Designing a nanobody against an archaeal YCII-related protein

This site asks a binder to handle charged side chains, exposed backbone and nonpolar patches all at once, and burying a polar group without a partner is costly. The target is a YCII-related domain-containing protein from a Candidatus Bathyarchaeota archaeon. All structures and binding effects here are computed, not measured.

Target: MKFDEFTVSFLLARPDAPKLREAEGNRLQDAHLRYLSKLHDEGNLLAPGPVIGPRTHPLRGFCIFRVPPDEAKKLMEDDPMFKAGRHIHEHHPWMVPTGVISFPKSHLPVSTSEVSD

Starting nanobody: QVQLVESGGGLVQTGGSLRLSCAASGRTDYIYNMGWFRQAPGKEREFVSSINLDEDTTFYANSVKGRFTISRDNAKNTVYLQMNSLKAEDTAVYYCAASRLNYLPLVKVSSADYWGQGTQVTVSS

Numbering is sequential along each chain, not by an antibody scheme. Residues belong to the binder unless marked as the target's. The parent sequence is the best design so far.

The first variant is Y32W/T57W. Y32 in CDR1 hydrogen-bonds to the target's G53 backbone and lies against its R55 and R60; T57 in CDR2 touches target E22. This variant is predicted to engage the target more strongly than the parent sequence, and both substitutions stay. W32 keeps the tyrosine's contacts, while W57 covers target L20, R21, E22 and G25 and bonds to the L20 backbone. That added surface may outweigh a lost salt bridge between D54 and target R60.

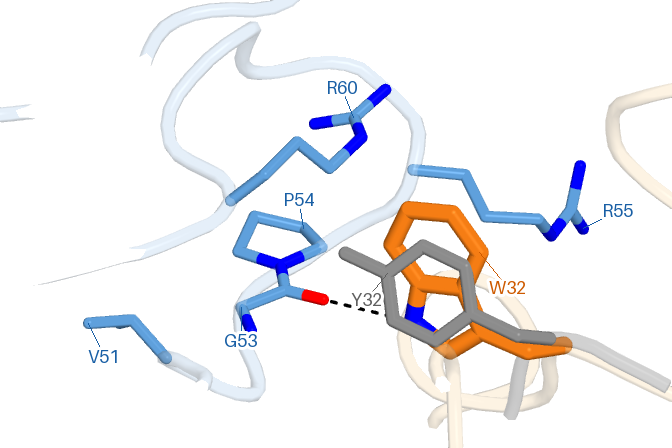
Y32W near target G53, R55 and R60, with the old side chain gray, the new one orange and target residues blue. Here and below, any dashes link polar atoms that lie close in one sampled model; some don't hold up in repeat predictions, and the text doesn't count them.

Next comes L53N/N102D/L104F. L53 rests on target R55, while in CDR3, N102 bonds to the target's V51 backbone and L104 touches its V115 and S116. Binding drops, per the model. D102 gains a salt bridge to target R60, but N53 only grazes target R55, and F104 shifts toward target L33 and T112. Y103 loses target P50 and V115, perhaps crowded by the new ring.

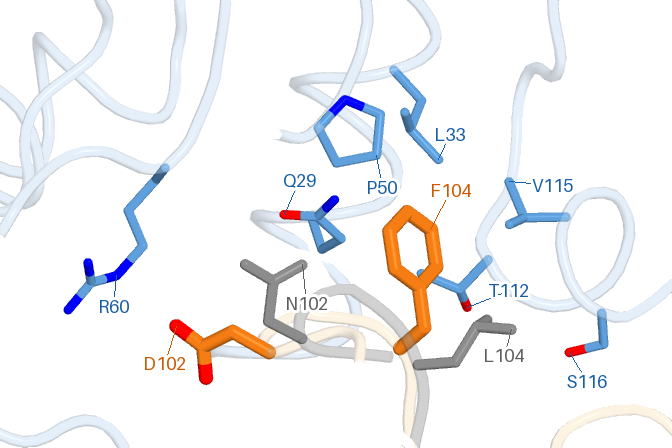
L104F and N102D near target L33, R60, T112 and V115.

In I31E/L53M/Y103R, I31 gives up a side chain at a position whose backbone bonds to target R55, L53 is that arginine's neighbor, and Y103 lies against target P50 and V115. With these substitutions, the binder is expected to bind far worse. No reliable pose emerges; a charge on that nonpolar patch is one possible cause.

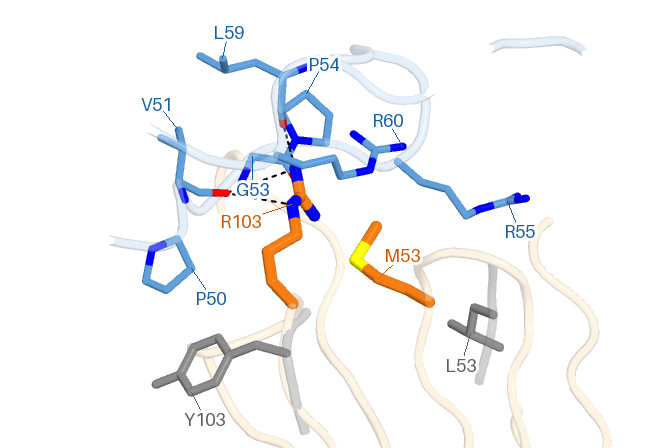
Y103R and L53M near target P50, R55 and R60.

N102H/L104F again replaces the residues facing the target's V51 backbone and its V115 and S116. Predicted engagement is weaker than the parent sequence's. H102 reaches target R60, but F104 shifts as before and Y103 again loses its patch, casting suspicion on the phenylalanine.

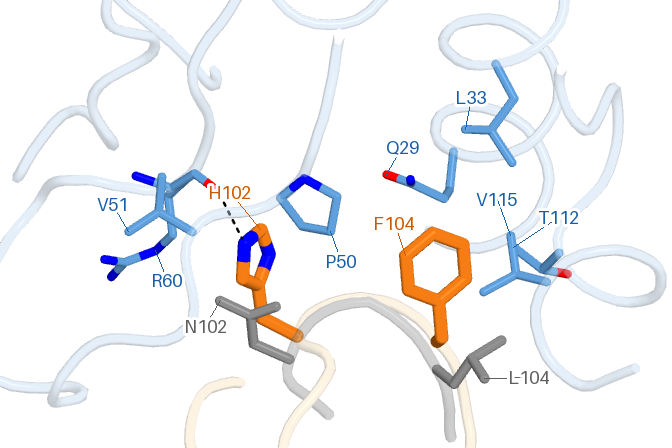
L104F and N102H near target L33, R60, T112 and V115.

Y30F/N102H pairs the same histidine with a change to Y30, which lies on target G53 and P54. Modelled binding rises, and this becomes the parent sequence. F30 keeps those contacts without a hydroxyl. H102 bonds to the backbone of target V51 and R60 and leans on R60. Its presence here further implicates L104F in the earlier losses.

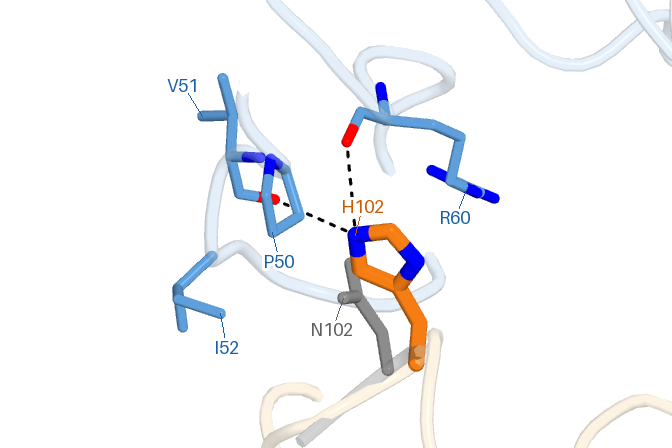
N102H near target V51 and R60.

R100N/Y103K/S110R alters CDR3, where R100 touches target I52, Y103 covers target P50 and V115, and S110 skims target S116. The binder is predicted to bind far worse, with no dependable pose. This is another cation at 103, though the other substitutions could share the blame.

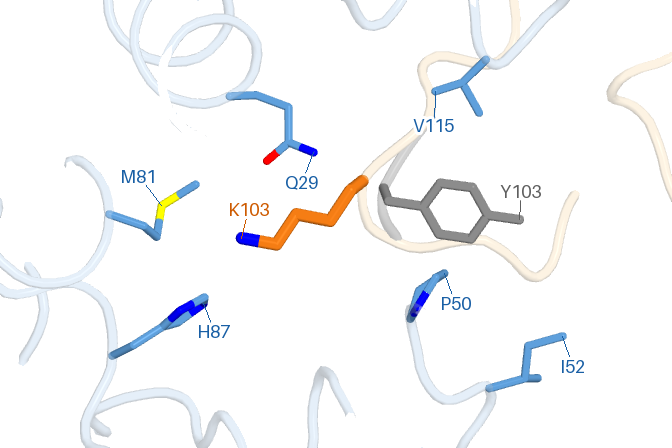
Y103K near target P50, I52 and V115.

D29Y/W32D/R100Y replaces D29, which touches target P54 and pairs backbones with target R55, along with W32 on the same loop and R100 on target I52. Computed engagement is far weaker, and the pose is uncertain. Aspartate could complement the target's arginines, but probably cannot replace the indole's broad surface.

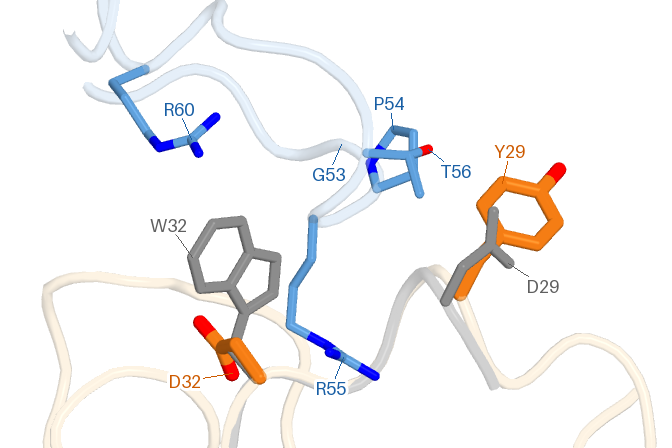
D29Y and W32D laid onto the earlier design's pose, near target P54, R55 and R60.

D29V/E55D changes the same loop-pairing aspartate and shortens E55, which forms a salt bridge with target R86. Binding drops sharply in the model. V29 keeps the old contacts, but D55 hardly reaches target R86. The lost bridge may matter, as may removing an acid near target R55.

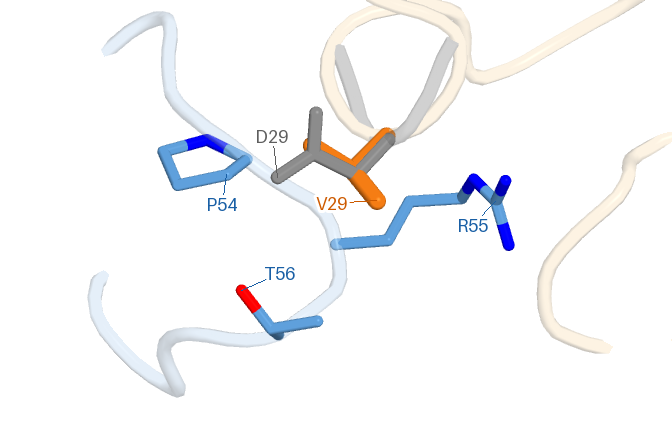
D29V near target P54, R55 and T56.

In Y103F/V107K/S111H, only Y103 starts with steady contacts, on target P50 and V115. The binder is expected to bind better, and all three substitutions are carried forward. F103 holds the same patch and K107 makes no steady contact. H111 now rests on target S116 and bonds to its backbone, a plausible source of the gain.

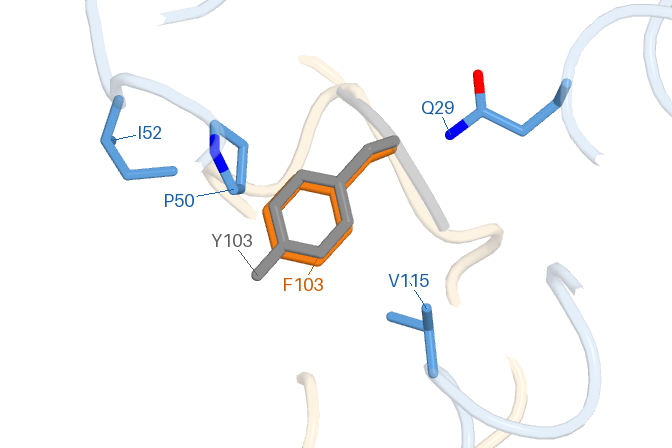
Y103F near target P50 and V115.

L104N/H111N replaces the leucine on target V115 and S116 and the histidine on target S116. This variant is predicted to engage less strongly than the parent sequence. N104 makes only glancing contact and N111 nothing steady, suggesting that small amides cover this helix poorly.

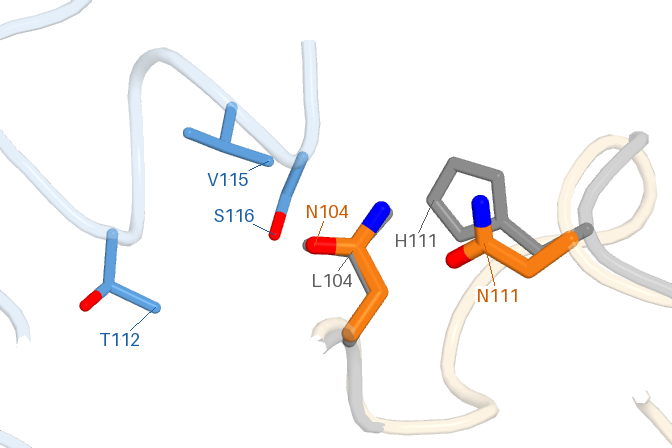
L104N and H111N near target T112, V115 and S116.

W32H/E55S/H111Q changes the residues holding the target's G53 to R60 stretch, its L20 backbone and R86, and its S116, respectively. Modelled binding falls. H32 keeps the bond to target G53 but loses P54 and R60, while S55 and Q111 scarcely reach their partners. New salt bridges from D54 and D56 apparently do not compensate.

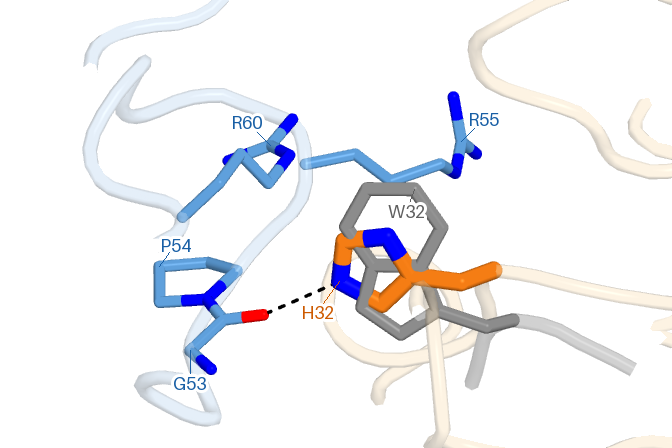
W32H near target G53, P54, R55 and R60.

For D54Y/R100L/F103Y, the old contacts are a backbone hydrogen bond with target K19, contact with target I52, and the target's P50/V115 patch, respectively. The binder is predicted to bind about equally well, so the parent sequence stays. Y54 only brushes the target, while L100 and Y103 keep the old contacts. Position 100 may need nonpolar bulk more than charge.

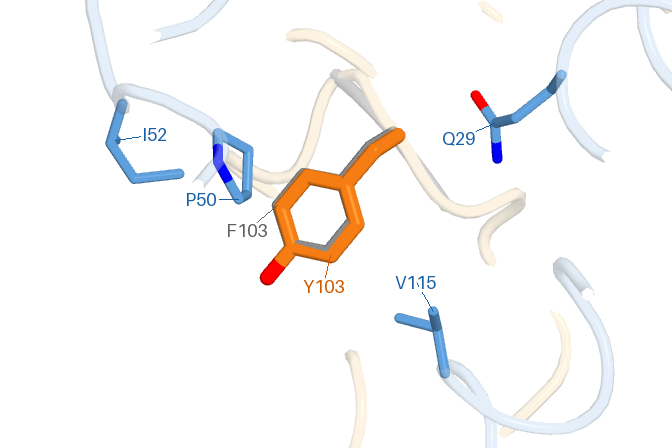
F103Y near target P50 and V115.

W32Y/K108R replaces the indole on target P54, R55 and R60, and a lysine that bonds to the target's S116 backbone and pairs with its D117. Computed engagement is weaker. Y32 adds backbone hydrogen bonds but stops resting on target P54, and R108 loses the salt bridge. Either loss could be responsible.

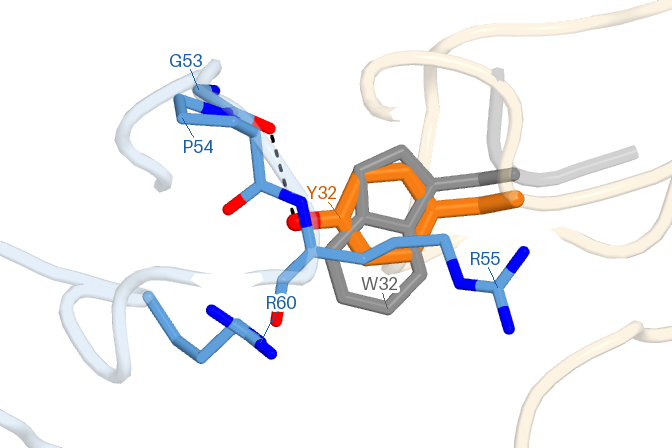
W32Y near target G53, P54, R55 and R60.

D29E/M34V lengthens the acid beside target P54 and R55 and replaces a CDR1 methionine with no steady target contact. Binding rises, per the model, and both substitutions join the parent sequence. The contacts are unchanged and do not explain why.

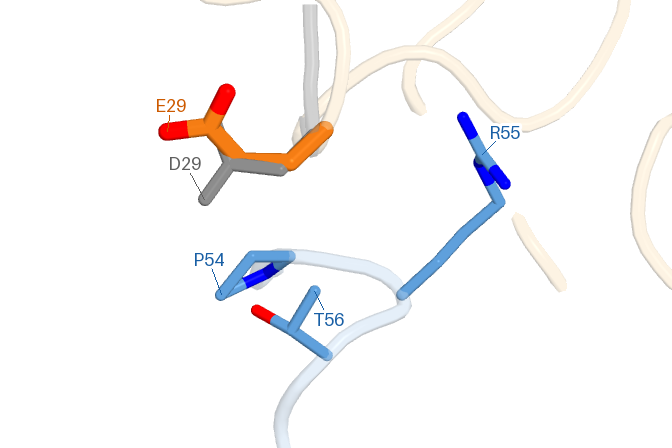
D29E near target P54, R55 and T56.

E29D/W32Y restores two starting residues where E29 and W32 grip the target's G53 to R55 loop. The binder is expected to bind far worse. D29 keeps the contacts, Y32 again trades coverage of target P54 for hydrogen bonds, and E55 loses its bond to target L20. More hydrogen bonds at 32 seem to be no substitute for the larger ring, though position 29 may contribute.

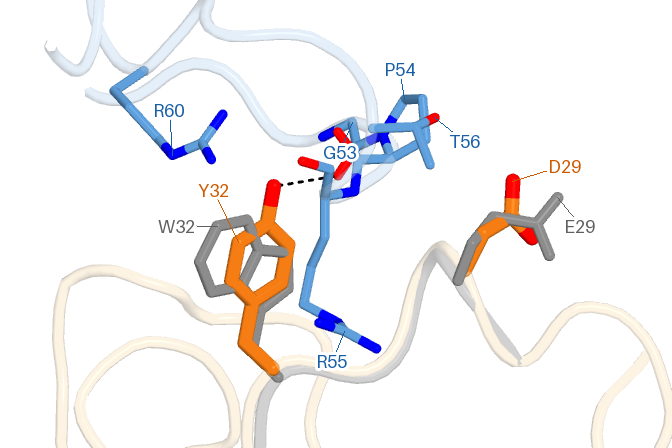
W32Y and E29D near target P54, R55 and R60.

W32Y/W57T removes the tryptophans on that loop and on target L20 to G25. Predicted engagement is far weaker than the parent sequence's. Y32 bonds extensively, but T57 only skims target L20 and E22. The pair appears important, although this variant cannot divide the credit.

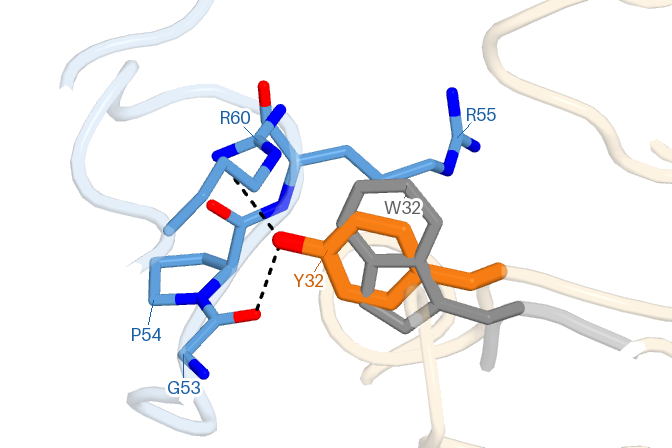
W32Y near target G53, P54, R55 and R60.

F30H/H102Y swaps the rings facing target G53 and P54 and target V51 and R60. Modelled binding holds about steady, and the parent sequence stays. H30 keeps only target P54, while Y102 keeps target R60 and trades V51 for P50. Both positions seem to tolerate other aromatics.

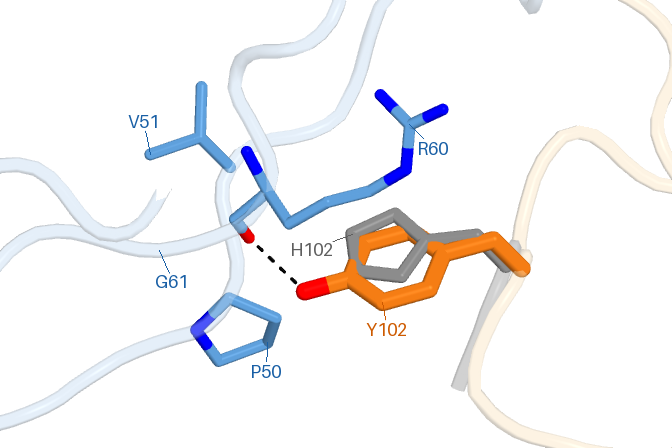
H102Y near target P50, V51 and R60.

The best design carries D29E/Y30F/Y32W/M34V/T57W/N102H/Y103F/V107K/S111H. It has a confidently modelled interface and is predicted to bind far better than the start.

Final nanobody: QVQLVESGGGLVQTGGSLRLSCAASGRTEFIWNVGWFRQAPGKEREFVSSINLDEDWTFYANSVKGRFTISRDNAKNTVYLQMNSLKAEDTAVYYCAASRLHFLPLKKVSHADYWGQGTQVTVSS

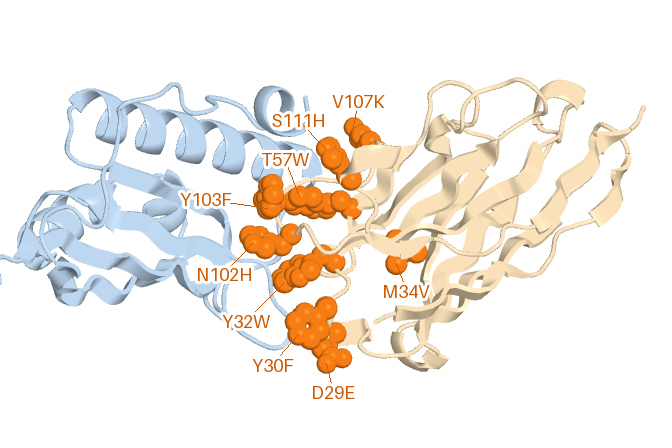
The final complex, with the target pale blue, the binder pale orange and side chains that differ from the start as orange spheres.

The predictions favor aromatic cover combined with hydrogen bonds to the target's backbone, though no substitution was tested alone. CDR1 holds the target's G53 to R55 loop with glutamate at 29, a ring at 30 and tryptophan at 32. CDR2 supplies tryptophan at 57 for target L20 to G25 and glutamate at 55, long enough to reach target R86. CDR3 does best with a ring at 102 beside target R60, phenylalanine or tyrosine at 103 on target P50 and V115, and leucine at 104, with K108 and H111 holding target D117 and S116.

The predictions argue against cations at 103, phenylalanine or asparagine at 104, smaller residues at 32, 55 and 57, and amides at 111. They also caution against giving up close-fitting surface for an extra salt bridge or hydrogen bond.